# Nanobody Mutations at the Surface of a NIPSNAP Family Protein

The target is a NIPSNAP family protein from the Terrabacteria group; the sequence may be one domain of it: MLYELRVYEILPGRMPAMLARLERASEVFRQHGFDIAGVWTEVVDGNPRLIYINVYESLEAQQRQWEAFAQDPAWAAIEADSEEDGPIVAGVTSTFMDPAYFSPLK

The starting binder is a nanobody, numbered here sequentially from its first residue: QVQLQESGGGLVQPGGSLRLSCAASGFTSGVKKYRWYRQAPGEEREFVAFIRVKTGSTNYADSVKGRFTISRDNGKNTLYLQMNSLKPEDTAVYFCVAIDFQEGHSWGQGTQVTVSS

All structures and outcomes below are computed: a structure prediction model's rating of the interface stands in for binding, and nothing was measured in a laboratory.

Candidate 1. Two mutations are made to the starting design: lysine 33 to arginine in CDR1, and asparagine 59 to serine in CDR2. Lys33 forms salt bridges with the target's Glu79 and Glu83, two acidic residues on a helix. The Asn59 side chain hydrogen-bonds to the backbone of the target's Glu84, in the loop that follows. Predicted affinity is lower, so the starting design remains the running best. The model offers no reliable placement for either new side chain. Arginine keeps the positive charge, while serine is shorter than asparagine and may reach the loop less well, but the pair does not show which mutation matters.

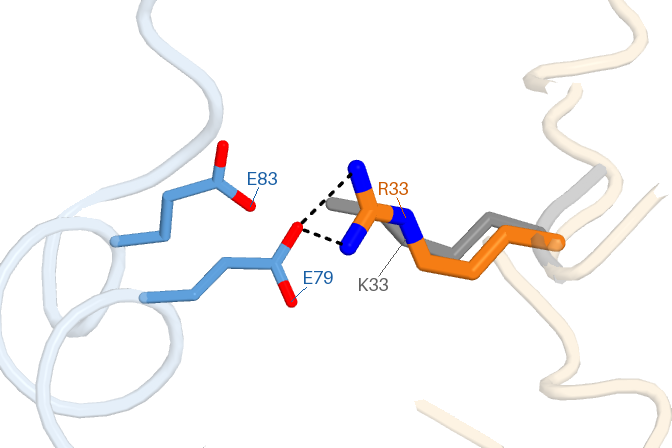
Close-up of lysine 33 to arginine on the binder, with the old side chain in gray, the new one in orange and the target's Glu79 and Glu83 in blue. Each close-up shows one of several predicted models, with close polar atoms joined by dashes; only those that persist from model to model count as bonds in the text.

Candidate 2. The starting design now takes lysine 33 to glutamine and, in CDR3, glutamate 103 to glycine. Lys33 has the two salt bridges already described. Glu103 hydrogen-bonds to the target's Tyr8 and forms a salt bridge with its Arg21, yet it also sits close to Glu79, which carries the same negative charge. Predicted binding is greatly improved, and both mutations are carried forward in a new running best. Gln33 hydrogen-bonds to Glu83, Gly103 makes only slight contact with the target's Val92, and the binder's unchanged Phe50 now packs against Glu83, Gly86 and Pro87. Relief of the repulsion between Glu103 and Glu79 may contribute, though the two mutations are not separated.

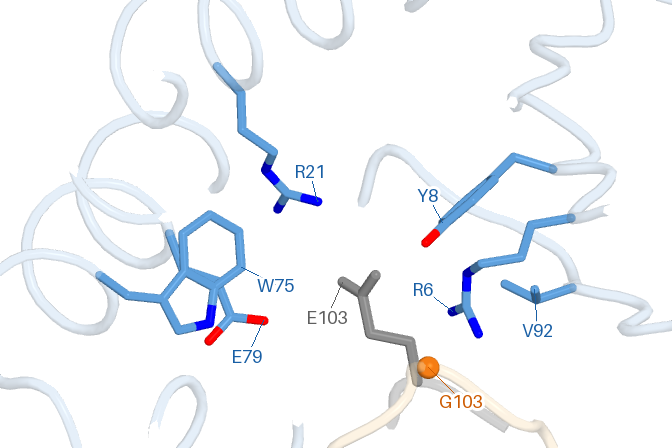
Close-up of glutamate 103 to glycine on the binder, with the target's Arg6, Tyr8, Arg21, Trp75, Glu79 and Val92.

Candidate 3. Glutamine 33 becomes arginine and, in CDR3, histidine 105 becomes phenylalanine. In the running best, Gln33 hydrogen-bonds to the target's Glu83. The His105 side chain hydrogen-bonds to the backbone of the target's Ala90 and packs against Ala90 and Gly91, on a strand. The result is a large predicted loss, and neither mutation is kept. The model cannot settle where the new side chains go. One plausible factor is that phenylalanine's side chain cannot form the hydrogen bond that histidine makes, but the arginine may share the blame.

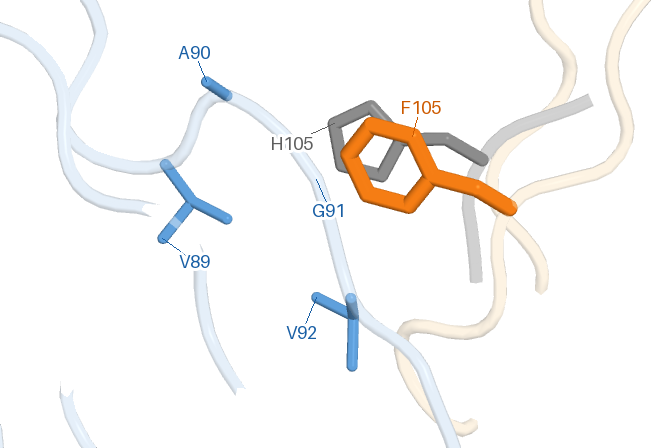
Close-up of histidine 105 to phenylalanine on the binder, with the target's Val89, Ala90, Gly91 and Val92.

Candidate 4. A single mutation, threonine 28 to isoleucine, falls in CDR1. Thr28 has no lasting contact with the target in the running best. Predicted binding is essentially unchanged, and the running best stays as it was, with threonine at 28. Ile28 has no lasting contact either, which fits a position that seems to lie outside the interface.

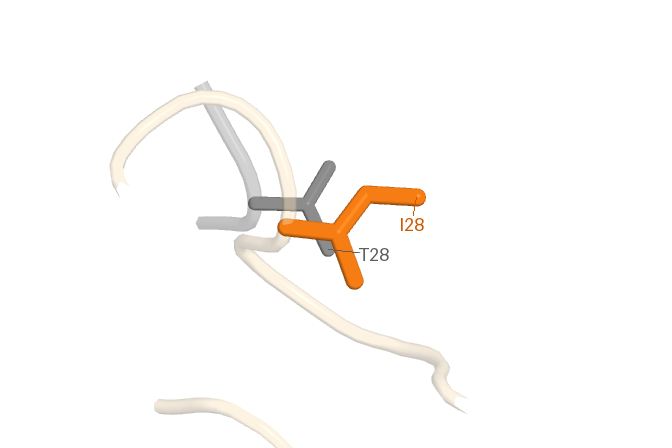
Close-up of threonine 28 to isoleucine on the binder, where no target residue is close enough to be drawn.

Candidate 5. Glycine 103 to glutamate is combined with histidine 105 to phenylalanine, both in CDR3. Gly103 only grazes the target's Val92, while His105 has its hydrogen bond to the Ala90 backbone and its packing on Ala90 and Gly91. Predicted affinity is much lower, and the running best stands. Neither new residue has a trustworthy position. Glutamate may bring back a negative charge near the target's Glu79, as in the starting design, but the effect of each mutation remains unknown.

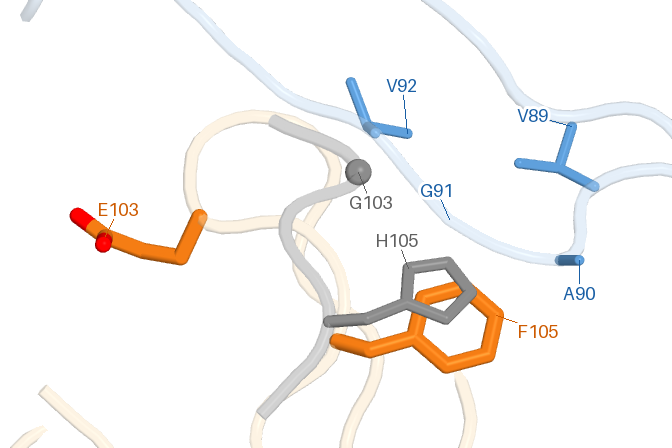
Close-up of glycine 103 to glutamate and histidine 105 to phenylalanine on the binder, with the target's Val89, Ala90, Gly91 and Val92.

Candidate 6. The mutations are phenylalanine 50 to glycine in CDR2 and glycine 103 to asparagine in CDR3. Phe50 packs its aromatic ring against the target's Glu83, Gly86 and Pro87; Gly103 lightly touches Val92. Predicted binding is far worse, and neither change is adopted. No dependable pose emerges for the new residues. Glycine has no side chain with which to replace the packing of Phe50, a likely part of the loss, although asparagine 103 is changed at the same time.

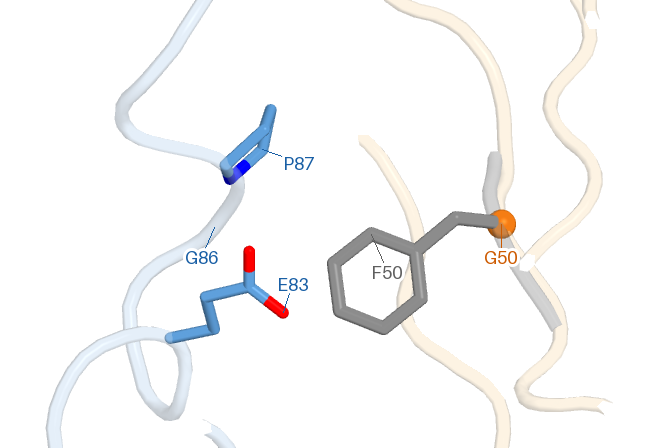
Close-up of phenylalanine 50 to glycine on the binder, laid onto the earlier design's pose, with the target's Glu83, Gly86 and Pro87.

Candidate 7. Arginine 52 to asparagine, in CDR2, is tested alone. Arg52 packs against the target's Ala80 and forms a salt bridge with Glu83, both on the helix. The prediction drops sharply, and arginine stays at 52 in the running best. The model does not place Asn52 with confidence. Asparagine is uncharged and shorter, so it cannot replace the salt bridge, which probably explains much of the loss.

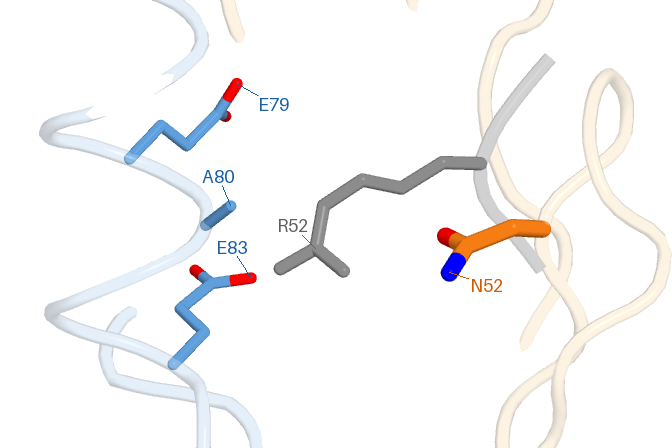
Close-up of arginine 52 to asparagine on the binder, with the target's Glu79, Ala80 and Glu83.

Candidate 8. Asparagine 59 to aspartate, another lone CDR2 mutation, changes the residue whose side chain hydrogen-bonds to the backbone of the target's Glu84. It is a small change in size but adds a negative charge. There is a large predicted loss, so Asn59 is retained. The pose of Asp59 is uncertain. The nearby stretch of the target holds Glu83, Glu84 and Asp85, and repulsion between like charges is the likely reason.

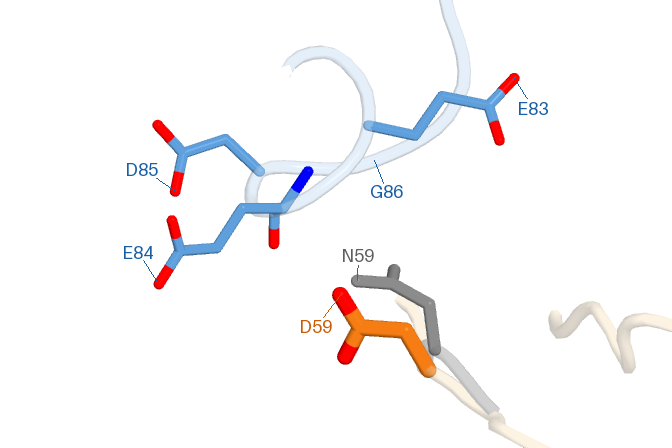
Close-up of asparagine 59 to aspartate on the binder, laid onto the earlier design's pose, with the target's Glu83, Glu84, Asp85 and Gly86.

Candidate 9. Arginine 52 to asparagine appears again, now with phenylalanine 101 to tyrosine in CDR3. Arg52 has its packing on Ala80 and salt bridge with Glu83. Phe101 packs against the target's Trp66, Glu67 and Ala70, farther along the helical surface. Predicted affinity is far lower, and the running best is unchanged. Neither replacement is placed reliably. Since the Arg52 mutation alone already brings a large predicted loss, it may account for this one, and the pair says little about tyrosine at 101.

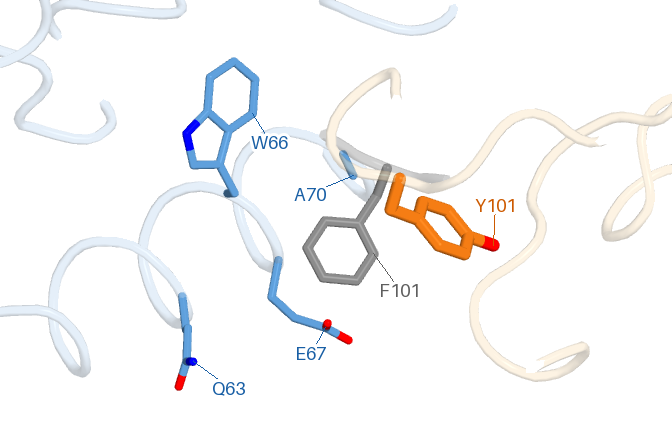
Close-up of phenylalanine 101 to tyrosine on the binder, with the target's Gln63, Trp66, Glu67 and Ala70.

Candidate 10. Lysine 32 to valine in CDR1 joins phenylalanine 50 to isoleucine in CDR2. Lys32 packs on the target's Glu79 and forms a salt bridge with it, while Phe50 packs on Glu83, Gly86 and Pro87. The pair brings a steep predicted loss and is dropped. The model commits to no position for Val32 or Ile50. Valine has no charge to pair with Glu79, and that could explain part of the result; the share due to isoleucine is not isolated.

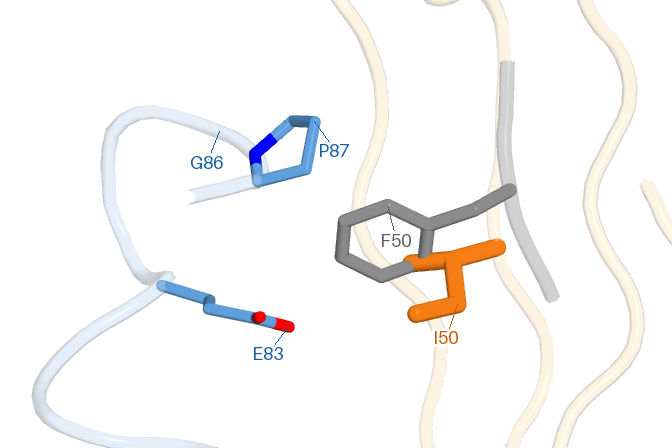
Close-up of phenylalanine 50 to isoleucine on the binder, with the target's Glu83, Gly86 and Pro87.

Candidate 11. Two CDR2 mutations come together: lysine 54 to alanine and asparagine 59 to tyrosine. Lys54 has only a marginal contact with the target's Gln71, and the Asn59 side chain hydrogen-bonds to the Glu84 backbone. Predicted binding is improved, and both mutations enter the new running best. Ala54 has no lasting contact. The Tyr59 side chain hydrogen-bonds to the backbone of Asp85 and packs against Asp85, Gly86 and Pro87. The larger aromatic side chain probably helps by covering more of this loop, although alanine 54 is not tested separately.

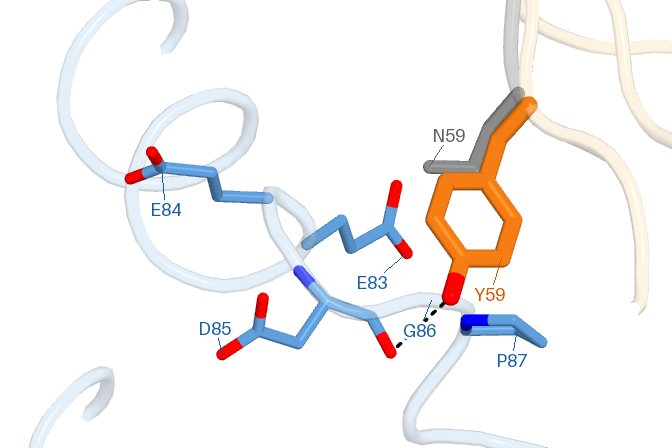
Close-up of asparagine 59 to tyrosine on the binder, with the target's Glu83, Glu84, Asp85, Gly86 and Pro87.

Candidate 12. Glycine 103 to phenylalanine is a single change in CDR3, at the residue that makes slight contact with the target's Val92. Predicted affinity falls a long way, and glycine remains in the running best. Phe103 receives no confident placement. The contacts do not explain the loss directly, but a large side chain may simply not fit here.

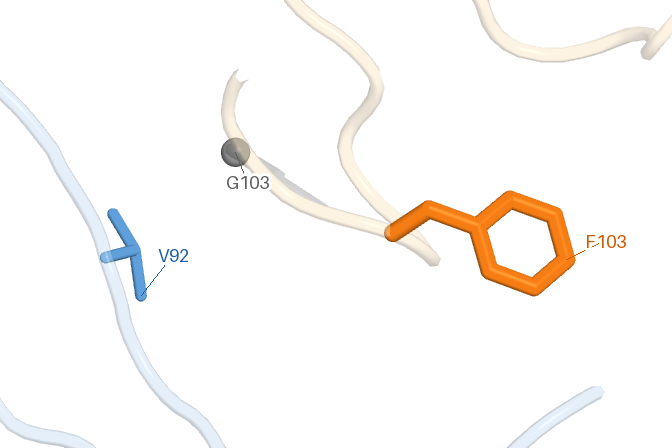
Close-up of glycine 103 to phenylalanine on the binder, laid onto the earlier design's pose, with the target's Val92.

Candidate 13. The neighboring residue changes next: glycine 104 to phenylalanine, alone. Gly104 has no lasting contact with the target. This time there is a predicted gain, and Phe104 becomes part of the running best. Its side chain packs against Val92, Thr93 and Ser94 on a target strand, and the binder's Gln102 gains a side-chain hydrogen bond to the target's Arg6. The added hydrophobic packing, where there was none before, is the likely source of the improvement.

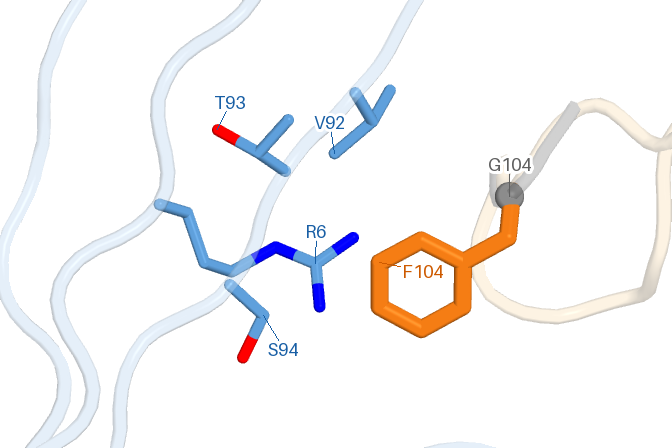
Close-up of glycine 104 to phenylalanine on the binder, with the target's Arg6, Val92, Thr93 and Ser94.

Candidate 14. Glycine 103 to proline and phenylalanine 104 to arginine alter both CDR3 neighbors. Gly103 touches Val92 lightly; Phe104 packs on Val92, Thr93 and Ser94. Predicted binding is greatly reduced, and the running best keeps Gly103 and Phe104. Neither new residue has a clear pose. Arginine lacks the aromatic ring that packs on the strand, while proline is more rigid than glycine, and either could be responsible.

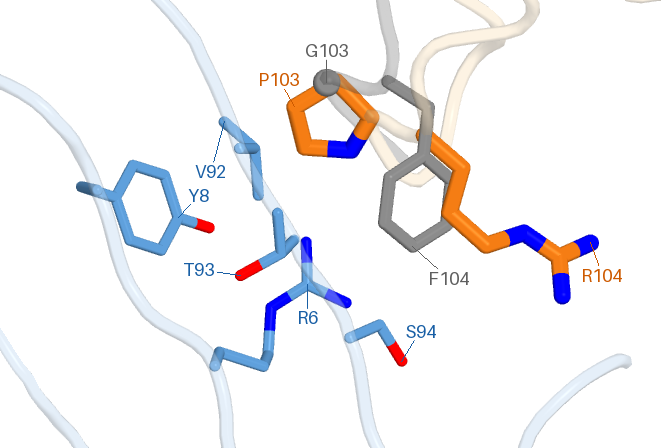
Close-up of glycine 103 to proline and phenylalanine 104 to arginine on the binder, with the target's Arg6, Tyr8, Val92, Thr93 and Ser94.

Candidate 15. In CDR2, phenylalanine 50 becomes tyrosine and arginine 52 becomes leucine. Phe50 packs on Glu83, Gly86 and Pro87. Arg52 now forms salt bridges with both Glu79 and Glu83, hydrogen-bonds through its side chain to the Glu79 backbone, and packs on Ala80 and Glu83. The predicted loss is large, and the running best is kept. Tyr50 packs only on Pro87, and Leu52 has no lasting contact. Elsewhere, the hydrogen bonds from Gln33 to Glu83 and from the Gln102 side chain to Arg6 disappear. Leucine's lack of charge is a likely contributor, with the effect of tyrosine unresolved.

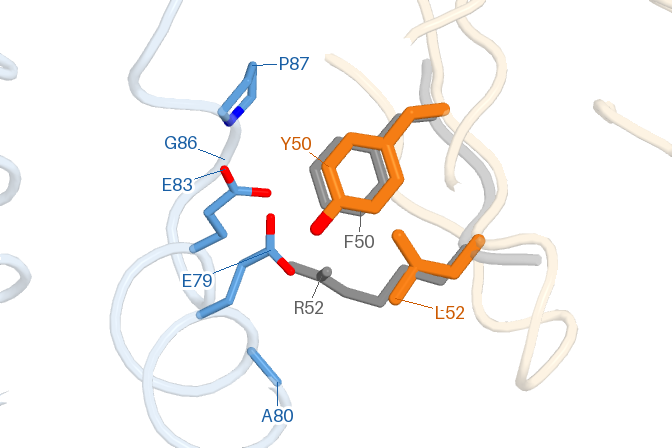
Close-up of phenylalanine 50 to tyrosine and arginine 52 to leucine on the binder, with the target's Glu79, Ala80, Glu83, Gly86 and Pro87.

Candidate 16. Arginine 35 to tyrosine is a lone mutation in CDR1. Arg35 forms a salt bridge with the target's Glu83, and its side chain hydrogen-bonds to the backbone of Val89. Predicted affinity is much lower, so arginine stays. Tyr35 has no well-defined pose. Tyrosine is neutral and cannot replace the salt bridge, a probable cause of the loss.

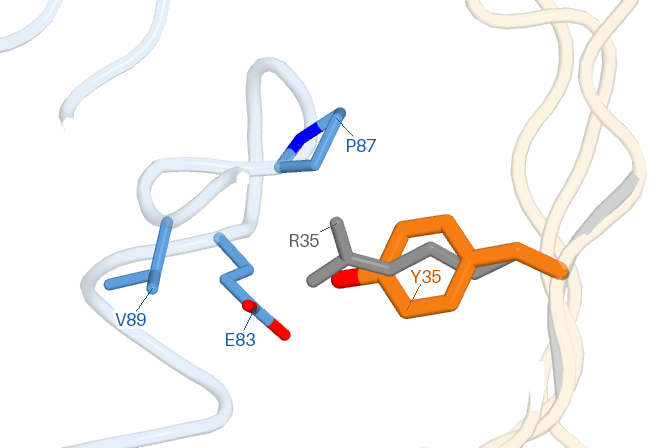
Close-up of arginine 35 to tyrosine on the binder, laid onto the earlier design's pose, with the target's Glu83, Pro87 and Val89.

The overall best is the design reached at candidate 13, with predicted affinity far higher than the starting design's. It carries lysine 33 to glutamine, lysine 54 to alanine, asparagine 59 to tyrosine, glutamate 103 to glycine and glycine 104 to phenylalanine: QVQLQESGGGLVQPGGSLRLSCAASGFTSGVKQYRWYRQAPGEEREFVAFIRVATGSTYYADSVKGRFTISRDNGKNTLYLQMNSLKPEDTAVYFCVAIDFQGFHSWGQGTQVTVSS

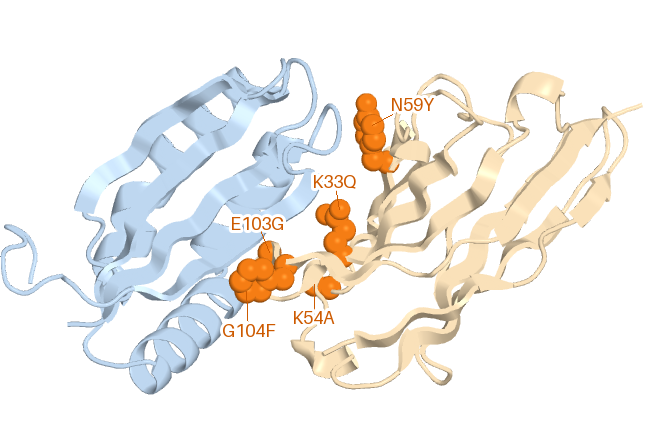
The whole final complex, with the target in pale blue, the binder in pale orange and the side chains that differ from the start as orange spheres.

What this target wants from a binder, as far as the predictions show, begins with positive charge facing its acidic helix. They favor arginine at 35 and 52, where neutral replacements bring large losses even when made alone. Lysine at 32 also pairs with Glu79, though its replacement was tried only alongside a change at Phe50. Glutamine suits position 33 in the best design; arginine there appears only in losing pairs, so its own effect is unknown.

Around the loop from Glu84 to Pro87, the predictions favor aromatic side chains. Tyrosine at 59 accompanies a gain, whereas aspartate, tested alone, is strongly disfavored beside so many acidic residues. Phenylalanine at 50 is best kept: glycine, isoleucine and tyrosine all lose there, each with a second mutation. Phe47 packs on Pro87 and Phe101 on the helix around Trp66; the first is untested, and the second was changed only together with Arg52.

Along the strand, phenylalanine at 104 is favored for its packing, and glycine is favored at 103. Phenylalanine at 103 fails alone, while glutamate, asparagine and proline fail in pairs. Histidine at 105 and glutamine at 102 supply hydrogen bonds worth keeping, although 102 was never varied and 105 only in pairs. The main things to avoid are negative charge near the acidic loop, loss of the arginines, and bulk at 103.